Target, the IGFBP N-terminal domain of zebrafish insulin-like growth factor-binding protein 2-A: MVFRCPSCTAERQAACPMLTETCGEIVREPGCGCCPVCARQEGEQCGVYTPRCSSGLRCYPKPDSELPLELLVQGLGRCGRK

Starting design, a 66-residue minibinder: QFDHAKVKNVKSVRFDKKEKTLIFRDKNGKITVLNVKELGKVSEIYLDKKLIIVLFESGGILIFKN

Predicted complex (target, then binder):
């Protein structure tokens, strides 16, 4: 069985809230959503279910954790340069 | 919804851009292939002892227990 998100039709995109703030980079919201959100910038908190880090950045968990990817699931990473 | 391939003891995960597949290799060299064409291009892959997380440019998310 293949996972399928609903298509991002013009109708769905038109229902999105307008971004009211200036973003460094606009990305698609995580999951099957269609709406634009601001990418997280260097030093900002991030995780699996948050907006992605800006281009050139990666979401890093704390380096000393026993289970670092669980921290990313909990939204406890930070965006950093690759 | 995806059929989640059961993977264990995965040592590496690779995305093949041409075939739009994730390729999992376990500690014994066994290969498991998952077609992810409908999720599009991979943004990030994370792998540790307990989890595999694949994030897609589309916003798609796959999480596997390792």
């Amino acid at each position: 069985m293949v996972f399928r998100c609903p298509s991002c039709t013009a109708e769905r995109q038109a229902a999105c809230p307008m971004l009211t703030e200036t973003c460094g980079e606009i990305v698609r919201e995580p999951g099957c959503g269609c709406c634009p959100v601001c990418a997280r910038q260097e030093g900002e908190q991030c995780g699996v279910y948050t907006p992605r880090c800006s281009s050139g950045l990666r979401c890093y968990p704390k380096p000393d954790s026993e289970l670092p990817l669980e921290l990313l699931v909990q939204g406890l990473g930070r965006c950093g340069r690759k | 919804q995806f059929d989640h391939a059961k993977v264990k003891n995965v040592k590496s995960v690779r995305f093949d851009k041409k075939e739009k597949t994730l390729i999992f290799r376990d500690k014994n060299g066994k290969i498991t292939v998952l077609n992810v064409k409908e999720l599009g291009k991979v943004s990030e892959i994370y792998l540790d002892k307990k989890l595999i997380i694949v994030l897609f440019e589309s916003g798609g998310i796959l999480i596997f227990k390792n």

The site takes in the target's N-terminal stretch (M1 to C5), the loop around G31, and nonpolar side chains including V48, Y49, L69 and L72. Target R52, R58 and E70 add charge. All structures and outcomes here are computer predictions, with no binding measured.

Each mutant is made from the incumbent, the best design so far, and mutations always refer to the binder.

## Mutant 1

What do Q1V, D48M and I53H do together? Binder Q1 grazes target V2 and R4, D48 rests on target L69 and hydrogen-bonds to its backbone, and I53 lies against target V48 and L69.

Computed binding goes down sharply, and the binder cannot be placed reliably. A polar histidine between nonpolar side chains is a plausible cause, though the other mutations may share the blame.

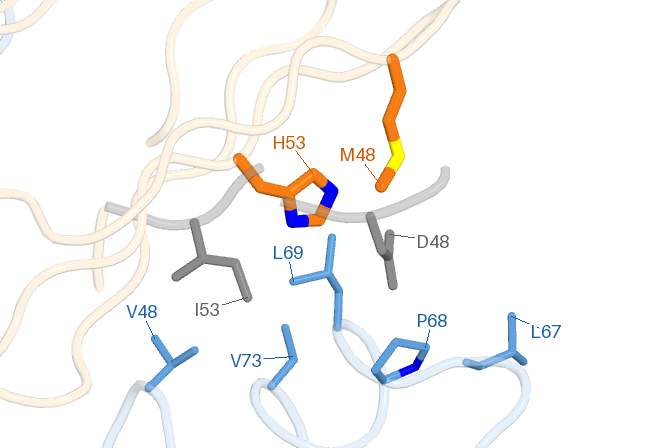
I53H and D48M near target V48 and L69, with old side chains gray, new ones orange and target residues blue. The close-ups each come from a single predicted structure, whose polar contacts are dashed; the discussion ignores those that don't recur across predictions.

## Mutant 2

How do K20F, L47V and E57K fare? Binder K20 has no lasting contact, while L47 brushes target L69 and E57 brushes target R52.

The score hardly moves, so the incumbent stays. Binder V47 still brushes target L69, and F20 and K57 have no steady partner. These positions probably contribute little in either form.

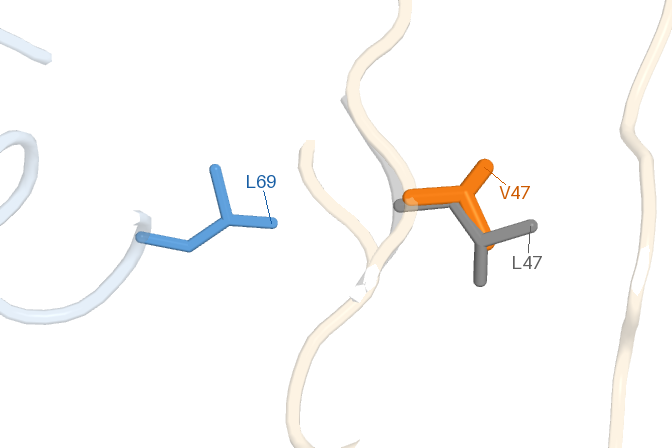
L47V beside target L69.

## Mutant 3

What follows from E38W, Y46L, D48F and G60S? Binder E38 forms a salt bridge with target R4. Y46 nestles against target R58, L69 and L72 and hydrogen-bonds to the C59 backbone. Binder D48 holds target L69, and G60 skims target G31.

This mutant is far inferior by the score, with no trustworthy binding geometry. Leucine lacks tyrosine's ring and hydroxyl, which may matter, but Y46L is not tested alone.

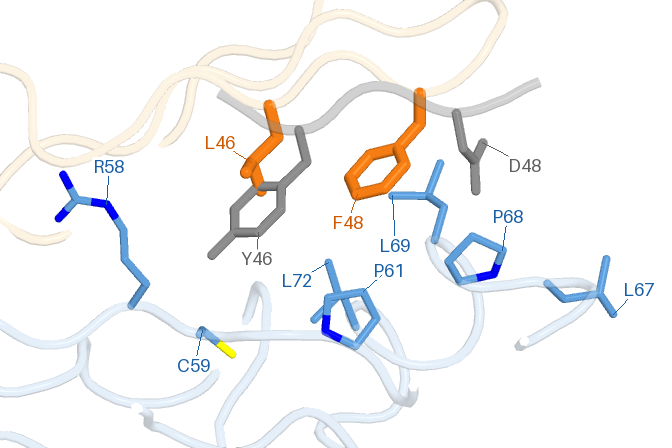
D48F and Y46L with target R58, C59, L69 and L72.

## Mutant 4

Do E38G, E44D and K50R help or hurt? Binder E38 pairs with target R4, E44 pairs with target R58 and K82, and K50 leans on target L67.

They are expected to help greatly, and all three carry forward. Binder G38 makes backbone hydrogen bonds with target F3 and C5, D44 keeps the bridge to target R58, and R50 stays on target L67 while adding a salt bridge to E70. Glycine may let the backbones approach, and arginine may reach the acid more easily than lysine. Their separate shares are unknown.

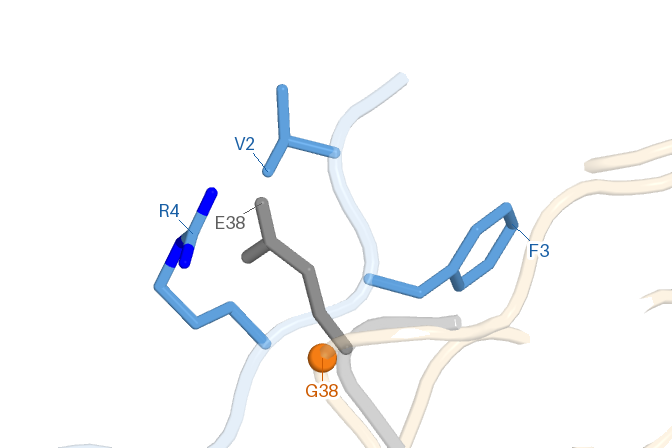
E38G beside target V2, F3 and R4.

## Mutant 5

What does G60A do alone? Binder G60 lightly touches target C5 and C32.

Computed binding holds steady, and the mutation is not kept. Alanine makes the same faint contacts, suggesting room for a methyl group but little reward.

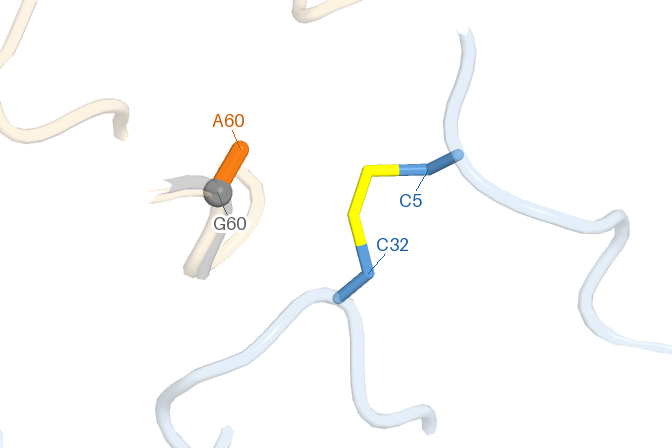
G60A near target C5 and C32.

## Mutant 6

Where do H4W, I45E, Y46W and L55V lead? Binder H4 rests on target M1, I45 has a backbone hydrogen bond to target R58, Y46 engages target R58, C59, L69 and L72, and L55 grazes target V48.

Computed binding goes down slightly. Binder W4 adds target F3, while E45, W46 and V55 preserve the earlier contacts. Position 46 appears to accommodate another aromatic hydrogen-bond donor, and the contacts do not explain the small loss.

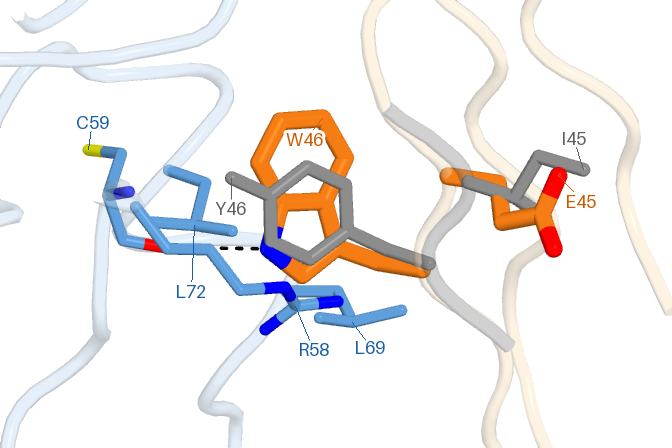
Y46W and I45E with target R58, C59, L69 and L72.

## Mutant 7

What is the effect of L39I, G59I and I61M? Binder L39 sits against target F3 and R4, G59 shares backbone hydrogen bonds with target G31 and C32, and I61 covers target V48 and Y49.

The set is expected to hurt badly. The binder shifts: I39 meets target V2 instead, and I59 presses on target C5 and C32 without the old hydrogen bonds. Binder M61 keeps its partners, but G38 loses its backbone bonds. A branched side chain at 59 may push the chains apart, although it is not tested separately.

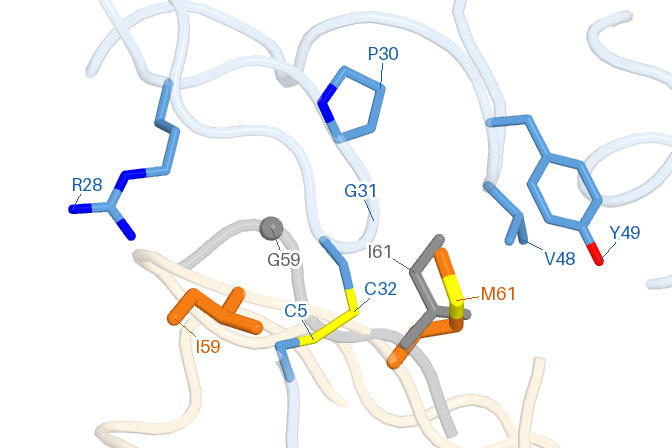
G59I and I61M among target C5, G31, C32, V48 and Y49.

## Mutant 8

How does the design respond to F2M, N35M, D44W and R50W? Binder F2 contacts target M1 and F3, and N35 skims target F3. Binder D44 and R50 pair with target R58 and E70 respectively, with R50 also touching target L67.

Computed binding drops steeply, and no dependable complex emerges. Trading both salt bridges for bulky, uncharged rings is a likely contributor.

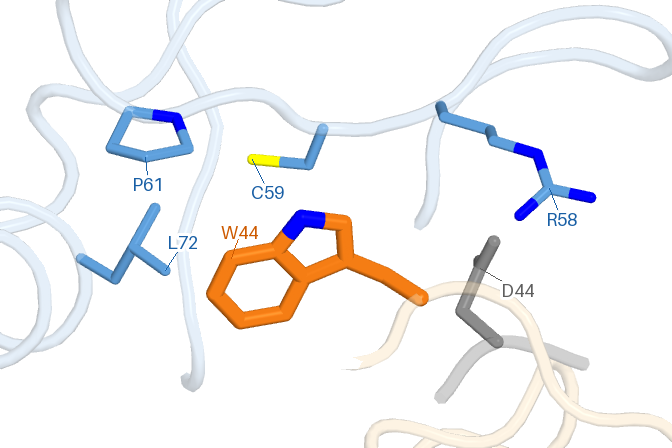
D44W near target R58, C59, P61 and L72.

## Mutant 9

What happens with L34A alone? Binder L34, in the third strand, lies against target F3.

The mutant is superior by the score and becomes the incumbent. Binder A34 touches target M1 and F3, and neighbouring N35 gains a backbone hydrogen bond with target M1. The smaller side chain probably lets the target's N-terminus settle along the strand, outweighing the backbone bonds lost from binder G38 to target F3 and from binder G59 to target C32.

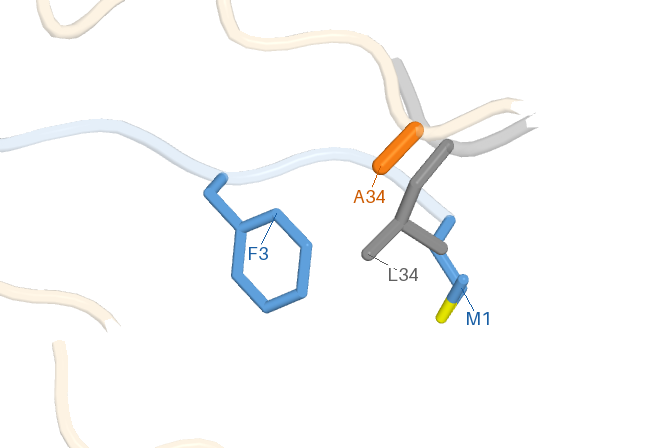
L34A beside target M1 and F3.

## Mutant 10

What comes of H4A, S12E, K41E and G60A? Binder H4, S12 and K41 have no steady contact in the incumbent, and G60 grazes target C5 and C32.

The score is about level, so none is adopted. Binder A60 brushes target C5 and G31, and the other three remain unengaged, which probably explains the indifference.

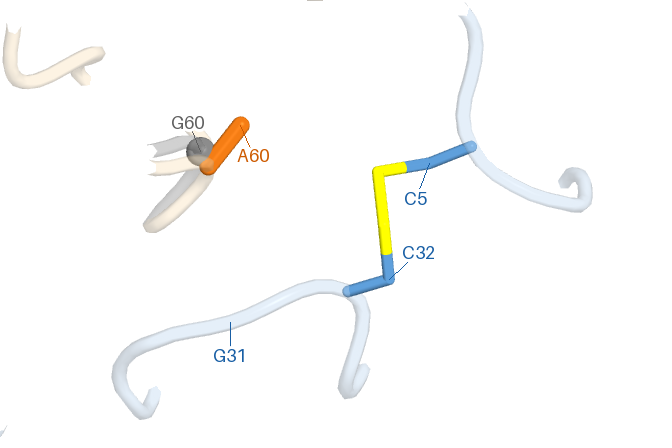
G60A with target C5, G31 and C32.

## Mutant 11

Does the charge reversal E19K matter? Binder E19 occupies a loop with no regular target partner.

It is expected neither to help nor to hurt, and the incumbent stands. Lysine finds no partner either, so its charge is presumably too remote to count.

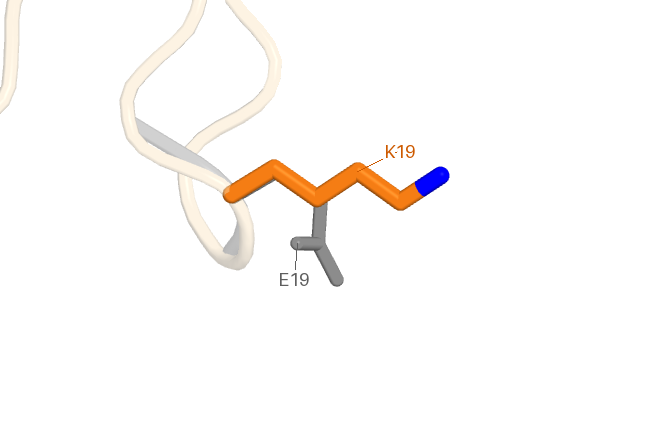
E19K, with no target residue close enough to draw.

## Mutant 12

And D3L? Binder D3, near the start of the chain, makes no lasting contact.

Computed binding is essentially unchanged, and D3 stays. The leucine does reach target F3, so an added nonpolar contact need not improve the prediction.

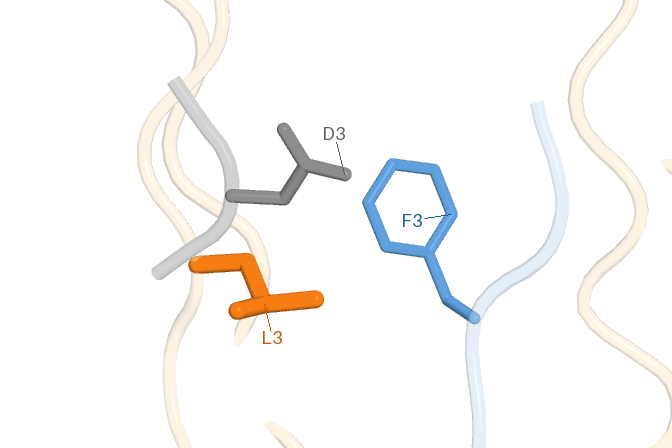
D3L next to target F3.

## Mutant 13

How do N35A, V36L, S58D and I61V compare with the incumbent? Binder N35 pairs its backbone with target M1 and F3 and touches V2. Binder V36 skims target F3, S58 has a backbone hydrogen bond to target R28, and I61 spans target P30, V48 and Y49.

By the score, the mutant is inferior. The backbone bonds survive, and binder L36 and D58 lie more fully against target F3 and R28 respectively, but V61 reaches only target V48. Poorer filling of that nonpolar patch may be the cost, though no mutation is isolated.

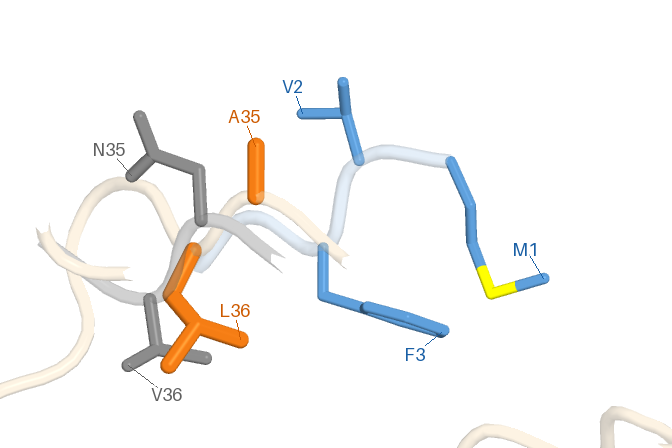
N35A and V36L alongside target M1, V2 and F3.

## Mutant 14

What does I45W bring? Binder I45, in the fourth strand, meets target R58 through a backbone hydrogen bond.

Computed binding goes down. Tryptophan keeps that bond and adds no contact of its own, so the interface offers no clear explanation. A large ring may suit the binder's strand less well than isoleucine.

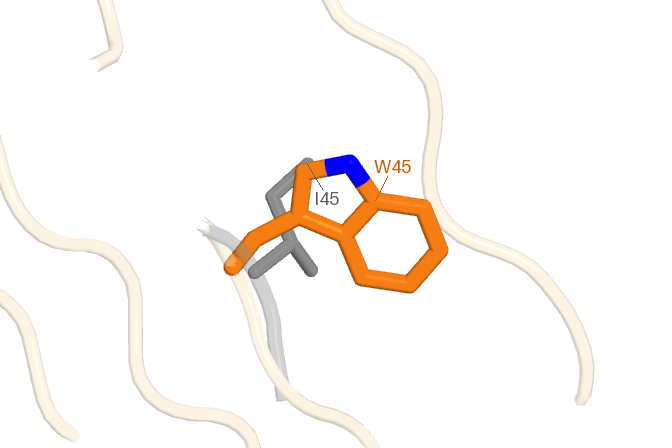
I45W, with no target residue within drawing distance.

## Mutant 15

What results from S12E, T32I, E57Y and G60A? Binder S12 has no steady partner, T32 grazes target M1, E57 brushes target R28 and R52, and G60 skims target C5 and C32.

Computed binding goes up slightly, and all four are kept. Binder Y57 now rests against target R52, while I32 and A60 remain marginal and E12 unengaged. An aromatic ring against arginine is a plausible source of the gain, since S12E and G60A appear earlier in neutral mutants, but T32I cannot be excluded.

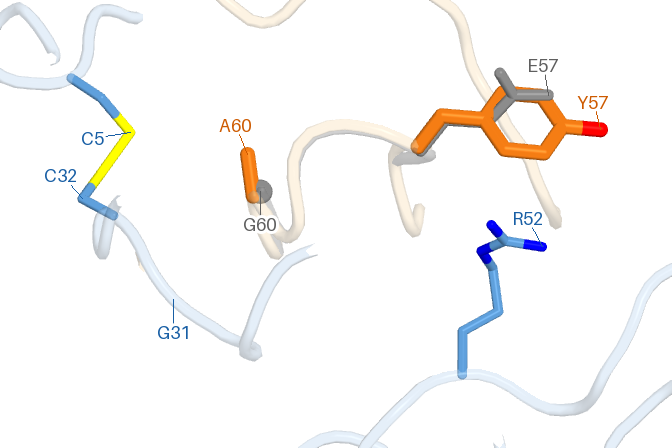
E57Y and G60A with target R52, C5, G31 and C32.

## What this target favors

The best design overall carries S12E, T32I, L34A, E38G, E44D, K50R, E57Y and G60A. It is far superior to the start by the score, and its interface is predicted with confidence.

Final sequence: QFDHAKVKNVKEVRFDKKEKTLIFRDKNGKIIVANVKGLGKVSDIYLDKRLIIVLFYSGAILIFKN

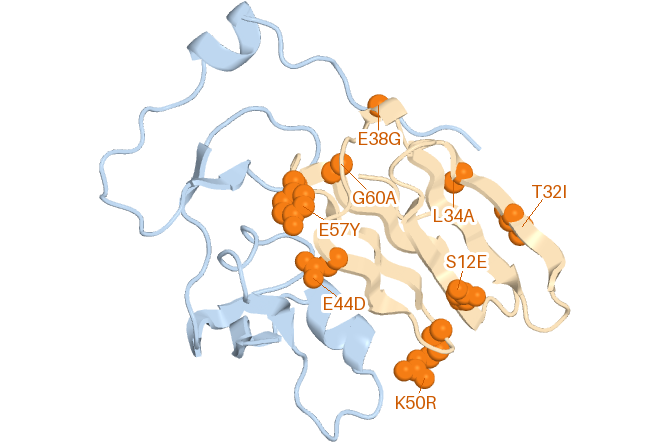
The final complex, with the target pale blue, the binder pale orange and side chains that differ from the start as orange spheres.

The predictions favor close backbone pairing, from binder N35 to target M1 and F3 and from binder G59 to target G31. Small binder residues seem to permit this approach: alanine at 34, the only gain shown by a lone mutation, and glycine at 38 and 59.

They also favor nonpolar cover. Binder F2, L39, L62 and F64 gather around target F3, while binder L51, I53 and I61 cover target L69, V48 and Y49. Position 46 suits an aromatic hydrogen-bond donor, and tyrosine at 57 may add a little against target R52. For charge, an acid at binder 44 complements target R58, and arginine at 50 complements target E70.

The predictions discourage tryptophan at binder 45. With less certainty, because these mutations come in groups, they also discourage bulk at 59, histidine at 53, leucine at 46, a shorter side chain at 61, and large nonpolar replacements at 44, 48 and 50. Changing charges away from the interface is expected to accomplish little.